# Recognition of a SprT-like protein by a helical minibinder

A protein surface that mixes charged and aromatic side chains poses a problem of balance. Charged groups give up water when a partner covers them and need polar contacts in return, while aromatic rings need neighbors of a suitable shape. The site considered here, on a SprT-like domain-containing protein from Chloroflexota, presented both kinds of chemistry to an 86-residue minibinder.

Target sequence: MSKPAFRVFFNDNKQWVNIHVANDPARFKRKNQCHAYYIAAETRKQRQGLFGYIYLSELNLSPMAHELVAHEVQHLIFDWVLTRKGMNINEKNEERIATMTGEISRRLWRKYERWSKPRTRKTPRKQRRTPRKTRKSI

Starting binder: MEISDIDKILGEDLVDIIMLAFDIALEDPEFKKLVKSKGAKSNEDVARLAVDYVKERVGFGVPNDYMLYIAAKVVVDESEDYLEQL

This is the structural model for those sequences.
């Protein structure tokens, strides 16, 4: 079982997403036919607070990595909104969604700082080809 | 990151740091040997051993061992078949 590089908590720390980063970006892209993807966790794991998984071919400070993170975080946010009963998109909910998107992004990049330090690197697991629930970035 | 390095992580979300310590512990060959030698039979057993193991090596300033156990149990459950893979 592959371990995440780190976890990003959200929604008052009640939920989190596991972040996985490939060791070999080229191999990741060949096997998955995408640069990154998001997958929702199984219902049982979502009840425990593990909402989903983000798989990145690479994670660094390049503009492309920033784009990949933003893209996959957006998938997470839409999935989270769609799974909440009674949540409609309106002015009040738009602000809540925007605030949470920003917090997830900020926490992710703060965790990146810790994860990228020389003595803390973990080997992410290579992964899944085709997620069933969410659209992929290309 | 080694378990002993986590004391140096200040200003981060404490829960994240604790769960990272358990990730490191579960991969530690010494801990795997401990799990086998103690005859752990469930994820709950592994989580309790992990709490003791991490506490002996990392001085968290947390007031509640139950919070440590909850975090450890989540990490062990994320591994799915941890005992079977030993």
């Amino acid at each position: 079982m592959s371990k995440p590089a780190f976890r990003v908590f959200f929604n008052d720390n009640k939920q989190w997403v596991n972040i996985h980063v490939a060791n070999d970006p080229a191999r990741f892209k060949r096997k998955n036919q995408c640069h990154a993807y998001y997958i929702a966790a199984e219902t049982r794991k979502q009840r425990q607070g593990l909402f989903g998984y983000i798989y990145l071919s690479e994670l660094n400070l390049s503009p492309m990595a920033h784009e990949l993170v933003a893209h996959e975080v957006q998938h997470l946010i839409f999935d989270w909104v769609l799974t909440r009963k009674g949540m409609n998109i309106n002015e009040k909910n738009e602000e809540r969604i925007a605030t949470m998107t920003g917090e997830i992004s900020r926490r992710l990049w703060r965790k990146y700082e810790r994860w990228s330090k020389p003595r803390t690197r973990k080997t992410p697991r290579k992964q899944r080809r085709t997620p069933r629930k969410t659209r992929k970035s290309i | 990151m080694e378990i002993s390095d986590i004391d140096k992580i200040l200003g981060e979300d404490l829960v994240d740091i604790i769960m990272l310590a358990f990730d490191i512990a579960l991969e530690d060959p010494e801990f795997k040997k401990l799990v086998k030698s103690k005859g752990a039979k469930s994820n709950e057993d592994v989580a309790r051993l992990a709490v003791d193991y991490v506490k002996e090596r990392v001085g968290f300033g947390v007031p509640n061992d139950y919070m440590l156990y909850i975090a450890a149990k989540v990490v062990v459950d994320e591994s799915e078949d941890y005992l079977e893979q030993l």

All structures and binding outcomes were computed predictions about the interface, and none was tested by experiment. Each variant was made from, and compared with, the best binder up to that point, called the working design. Initially this was the starting binder, which could not be placed reliably on the target.

## 1. E80D

Carrying E80D, the binder was predicted to bind much like the working design. The shorter acid, in a binder loop, formed a salt bridge with target K45, whereas the original glutamate had no dependable placement. That pairing brought no evident advantage, and the mutation was set aside.

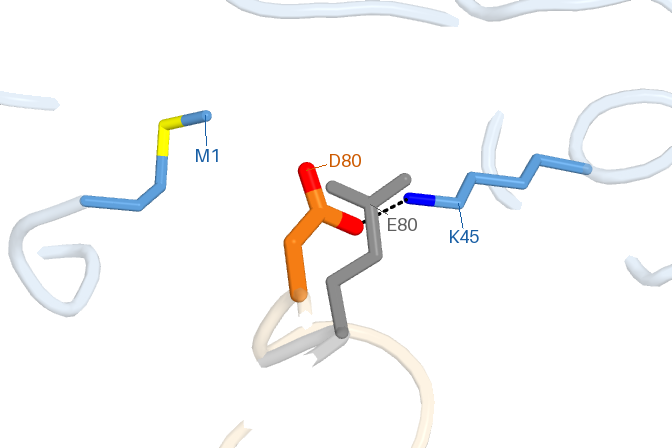
E80D near target M1 and K45, with the old side chain in gray, the new one in orange and target residues in blue. Each close-up shows one of several predicted models, with close polar atoms joined by dashes; only those that persist from model to model count as bonds in the text.

## 2. E78Q

The binder with E78Q underperformed the working design in the prediction. The mutation replaced a carboxylate in helix 5 with a neutral amide of similar size. Losing a negative charge may have been costly against so basic a site, but neither binder had a reliable pose from which to judge. E78 was retained.

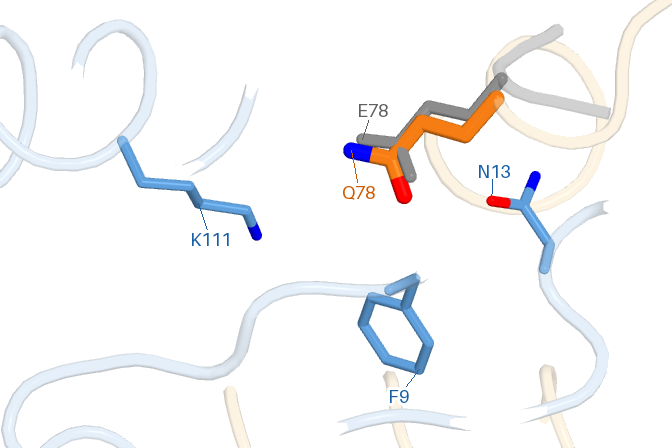
E78Q shown with target F9, N13 and K111.

## 3. I24D

The effect of I24D was to raise predicted affinity. Where the isoleucine-bearing binder had lacked a settled position, the new aspartate in helix 2 formed a salt bridge with target K3. A hydrocarbon side chain cannot compensate the charge of a lysine, so the ion pair probably helped to locate the helix. This variant became the working design.

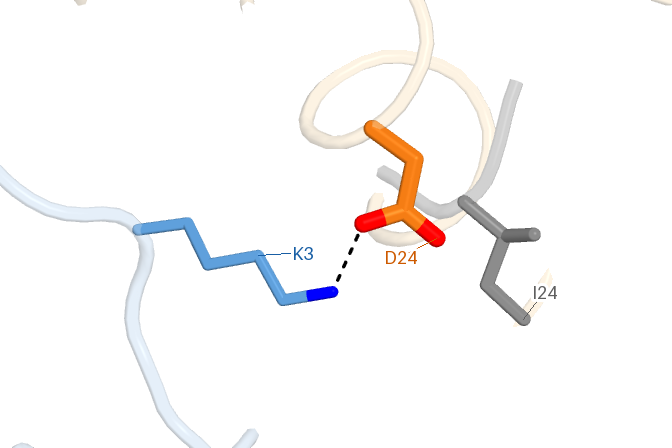
I24D beside target K3.

## 4. E80D with D24 present

Made in this new background, E80D brought a computed gain in complex formation. Glutamate and aspartate both formed a salt bridge with target K45, and both lay near the like charge of target E42, so the contacts did not explain the difference. The mutation was kept. Its neutral result in variant 1 showed that the value of a substitution could depend on the rest of the binder.

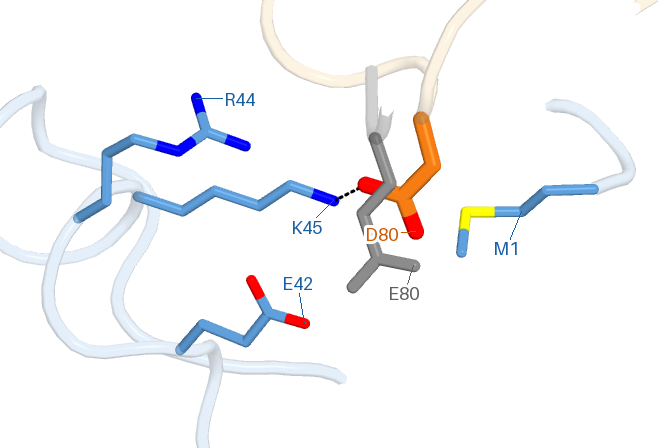
E80D among target M1, E42, R44 and K45.

## 5. D16G and R57V

In the D16G/R57V variant, predicted recognition of the target was far poorer than in the working design. Binder D16, in helix 2, had formed a salt bridge with target K111 and a hydrogen bond to the backbone of target R7, resting against both residues. Binder R57, in helix 4, had made no persistent contact. After the mutations, the complex could no longer be modelled with confidence.

Glycine removed the carboxylate and may also have loosened the helix, making D16G the likelier cause, although the mutations were not separated. Both were discarded.

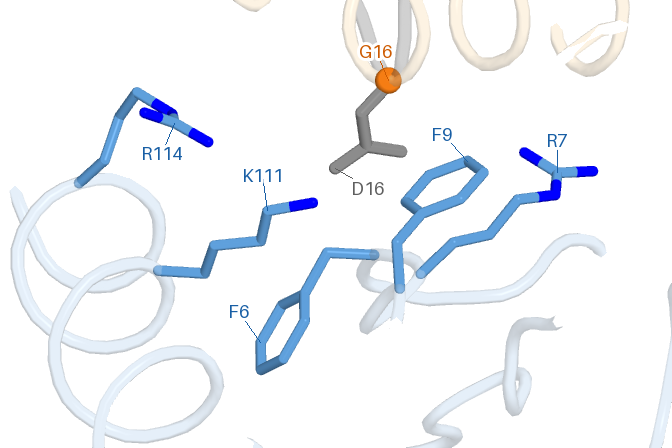
D16G shown with target F6, R7, F9, K111 and R114.

## 6. D7I

The D7I variant showed greatly improved binding in the prediction. In helix 1, the aspartate had touched target N13 and hydrogen-bonded to it. Isoleucine stayed against N13 and also reached the ring of target F9. Covering that ring with a nonpolar side chain apparently outweighed the loss of both the hydrogen bond and a salt bridge between binder E12 and target R110. D7I joined the working design.

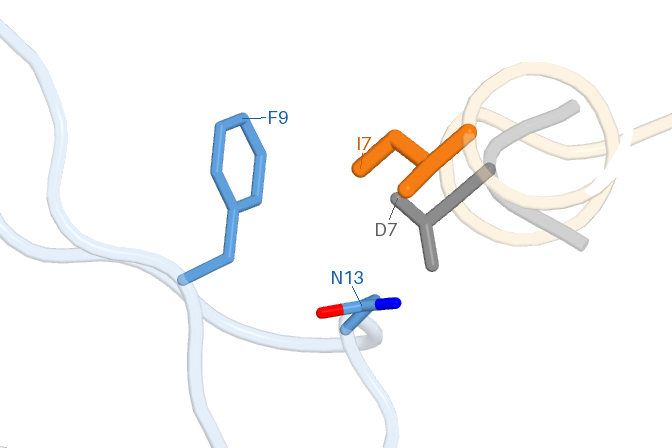
D7I beside target F9 and N13.

## 7. E78R

With E78R, the binder was expected to bind far worse than the working design. The glutamate had organized a network on the target: a salt bridge with R7, hydrogen bonds to W16 and N18, a backbone hydrogen bond with K45, and packing against L50. With arginine, no trustworthy pose remained.

A bulky cation facing target R7 would be poorly suited to this network. Since neutral glutamine had also fared worse, the negative charge itself probably mattered. E78 stayed.

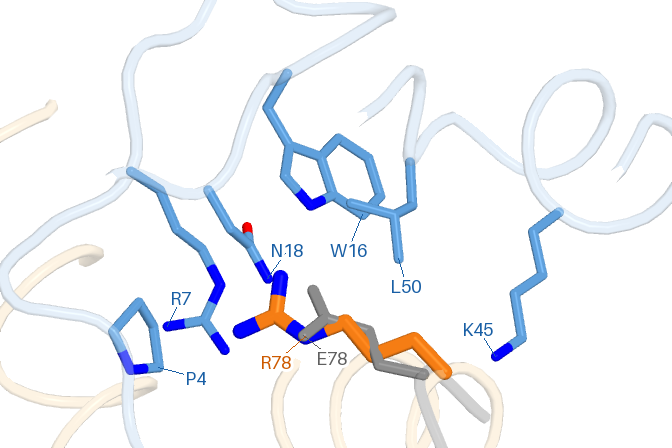
E78R among target P4, R7, W16, N18, K45 and L50.

## 8. I17D and G61D

The binder with I17D and G61D was predicted to outbind the working design. In helix 2, I17 had lacked a regular partner, whereas D17 formed a salt bridge with target R114. Loop position 61 made no lasting contact as either glycine or aspartate. The new ion pair offered the simplest explanation, though a contribution from G61D, perhaps through overall charge, could not be excluded. Both were carried forward.

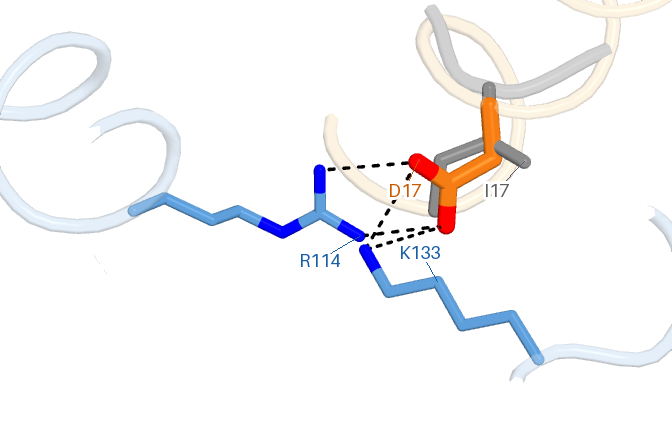
I17D shown with target R114 and K133.

## 9. D17F and D23L

Together, D17F and D23L sharply lowered predicted affinity. Both replaced helix 2 acids with hydrophobic residues. Position 17 exchanged its salt bridge with target R114 for contact with target T123. Position 23 lost its salt bridge with target R7, while remaining against target K3 and adding P4.

Elsewhere, binder E12 and D77 gained contacts with target F9 and Q48, respectively, but binder M19 left F9 and binder E27 lost its hydrogen bond to the target K3 backbone. The new packing seemed a poor substitute for charge pairing, although the cost could not be divided between the mutations. Neither was kept.

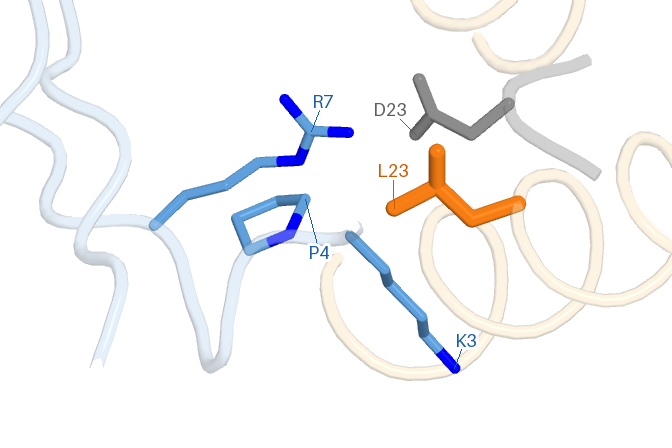
D23L beside target K3, P4 and R7.

## 10. D80S

For complex formation, D80S made little computed difference. In the working design, D80 now paired with target R44 and lay against K45, still close to the target's acidic E42. Serine only grazed these residues. Losing an attraction may have been offset by relieving a repulsion, and the working design kept D80.

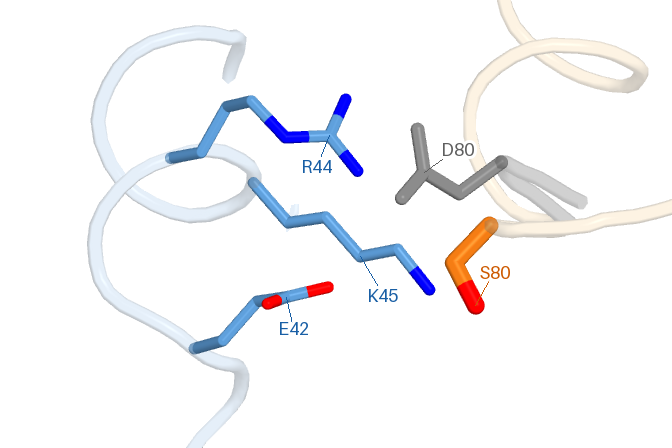
D80S near target E42, R44 and K45.

## 11. D13N

In the D13N variant, modelled recognition was about equal to that of the working design. The helix 2 aspartate had formed salt bridges with target R110 and R114, while asparagine preserved only the packing against R114. These bridges apparently added little net benefit, perhaps because binder D17 also paired with R114. The mutation was not adopted.

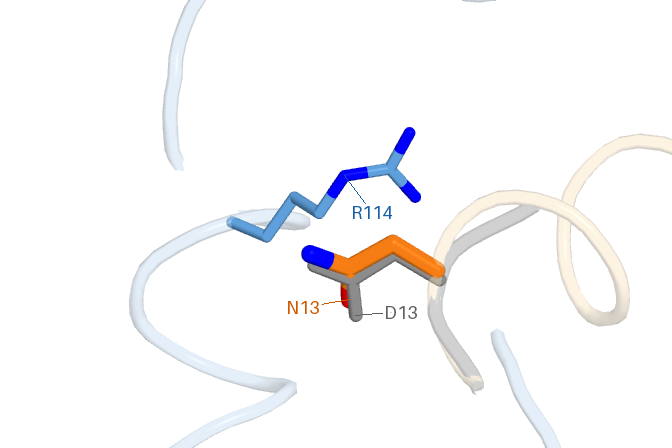
D13N beside target R114.

## 12. E12W and R57M

The E12W/R57M variant showed reduced predicted binding. In helix 2, E12 had formed salt bridges with target R107 and K111. Tryptophan instead lay against target R107 and N13, hydrogen-bonding to the latter. Methionine at the previously unengaged position 57 merely brushed target R125, K126 and R128.

The binder also shifted: its M19 and K73 replaced V74 against target W16, and K73 hydrogen-bonded to the backbone of target Q48. The lost ion pairs were a plausible cause, but neither mutation was examined alone. Both were dropped.

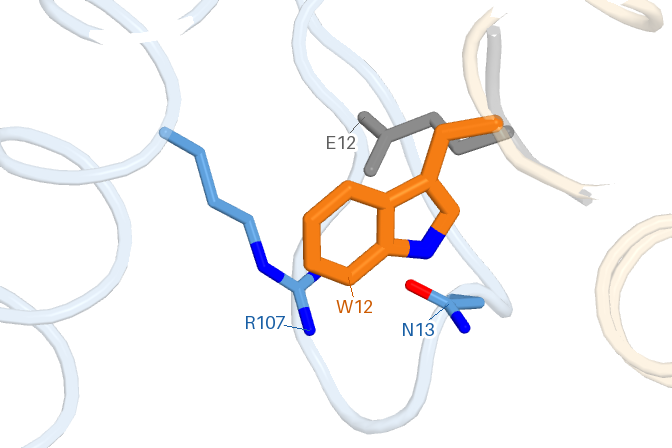
E12W near target N13 and R107.

## 13. I7Y

Carrying I7Y, the binder was predicted to bind far worse than the working design. Tyrosine touched target F9 and N13, as isoleucine had, but the pose moved. Binder I3, E27 and K73 gained contacts with target K14, K3 and W16, respectively. Meanwhile, binder E12 lost its salt bridge with target R107, and binder D24 and V74 lost their packing against target K3 and W16.

The larger, more polar ring probably could not fit without displacing the rest of the interface. I7 was retained.

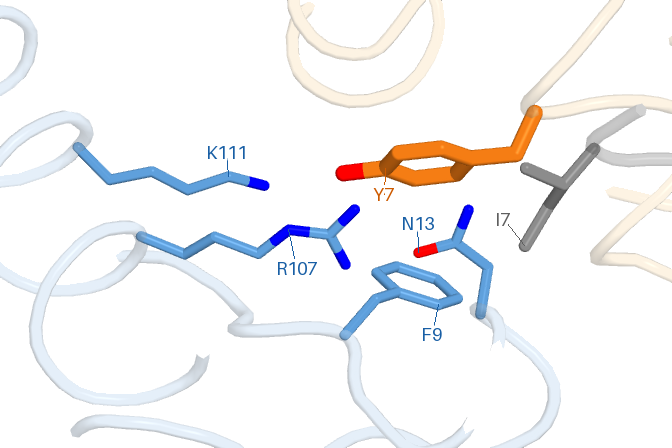
I7Y shown with target F9, N13, R107 and K111.

## 14. I7V and Y66E

The binder with I7V and Y66E roughly matched the working design in predicted binding. Valine preserved the contacts with target F9 and N13, while position 66 in helix 5 had no consistent partner before or after. Binder D16 gained contact with target F6 and a hydrogen bond to the target R7 backbone, and binder M19 lost contact with F9. A smaller branched side chain thus appeared adequate at position 7, at least alongside Y66E. Neither mutation was taken up.

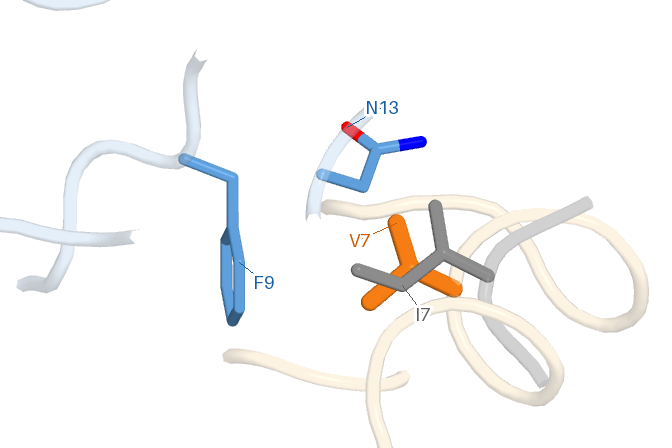
I7V beside target F9 and N13.

## 15. G59D and V76A

The combination of G59D and V76A left predicted affinity essentially unchanged. The loop aspartate touched target K126, where glycine had made no stable contact, but it formed no salt bridge. Position 76 in helix 5 remained unengaged. Simply placing an acid near a lysine seemed insufficient, and the working design stood.

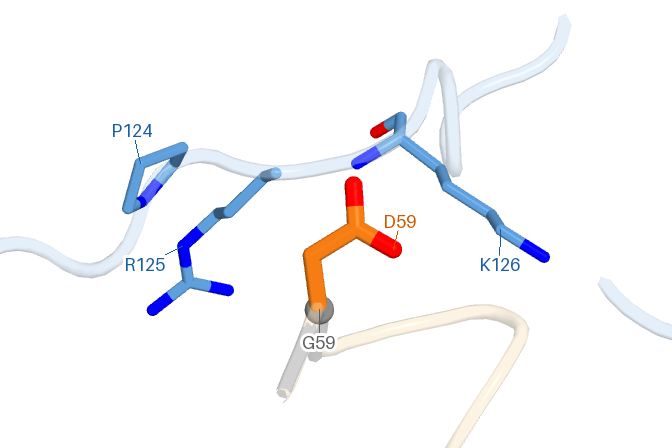
G59D near target P124, R125 and K126.

## 16. V58N

V58N had no appreciable consequence for computed complex formation. Neither side chain at this loop position engaged the target steadily. The pose nevertheless shifted: binder D16 gained packing and a backbone hydrogen bond at target R7, binder M19 moved from target F9 to W16, and binder V74 left W16. These exchanges may have balanced one another. V58 was retained.

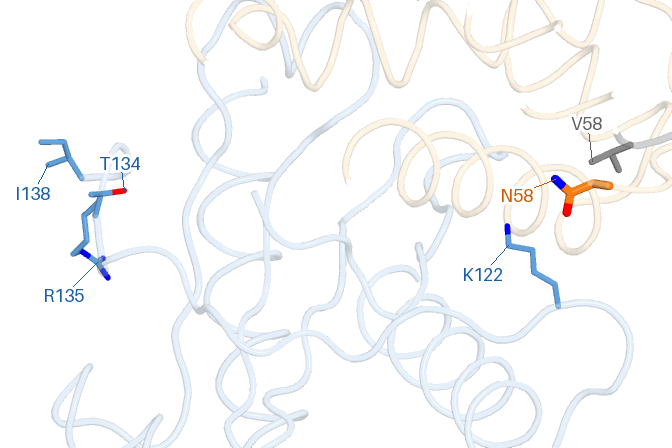
V58N shown with target K122, T134, R135 and I138.

## 17. A21D

In the A21D variant, predicted recognition was on a par with that of the working design. The helix 2 alanine had no regular contact, while aspartate formed a salt bridge with target R119. This pair lay outside the main site and may have repaid little more than the cost of displacing water. The mutation was left out.

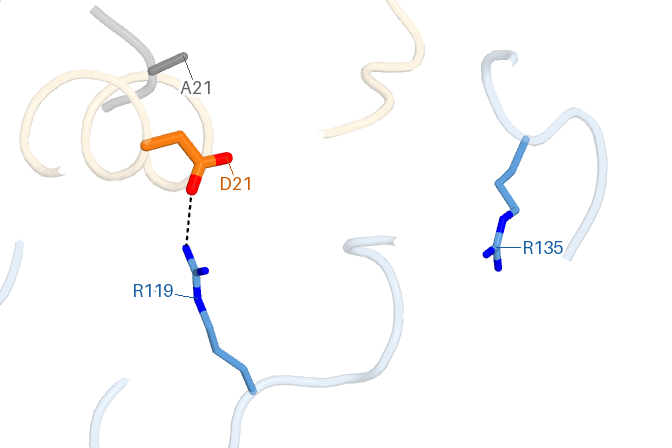
A21D near target R119 and R135.

## What the predictions favored

The best design overall was variant 8, which carried D7I, I17D, I24D, G61D and E80D. Its interface was modelled with confidence, and its predicted binding was far better than that of the starting binder.

Final binder: MEISDIIKILGEDLVDDIMLAFDDALEDPEFKKLVKSKGAKSNEDVARLAVDYVKERVGFDVPNDYMLYIAAKVVVDESDDYLEQL

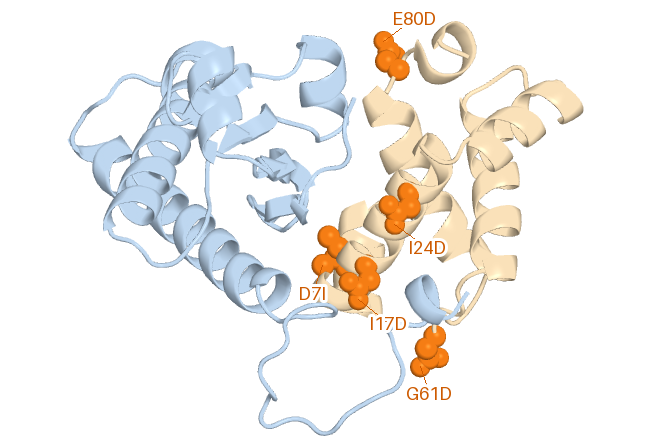
The final complex, with the target in pale blue, the binder in pale orange and side chains that differ from the start as orange spheres.

The predictions favored well-placed acids around a compact nonpolar contact. Binder E78 held a polar network involving target R7, W16 and N18, and tolerated neither glutamine nor arginine. Along helix 2, an aspartate at position 24 benefited the design and paired with target K3. Binder E12, D16, D17 and D23 met target R107, K111, R114 and R7, respectively, although evidence for their importance came only from paired mutations. Position 13 accepted a neutral amide, and position 80 was served about equally by aspartate and serine.

Against target F9, the predictions favored a modest aliphatic side chain at binder position 7, either isoleucine or, apparently, valine. Binder I3, M19 and V74 completed the packing around target F9 and W16, but were not themselves varied.

The changes to avoid were an acid or a bulky ring at position 7, loss of the charge at position 78, and probably glycine or hydrophobic residues in place of the paired helix 2 acids. Further acids at peripheral positions such as 21, 59 and 66 brought no evident gain in predicted binding, suggesting that the placement of negative charge mattered more than its amount.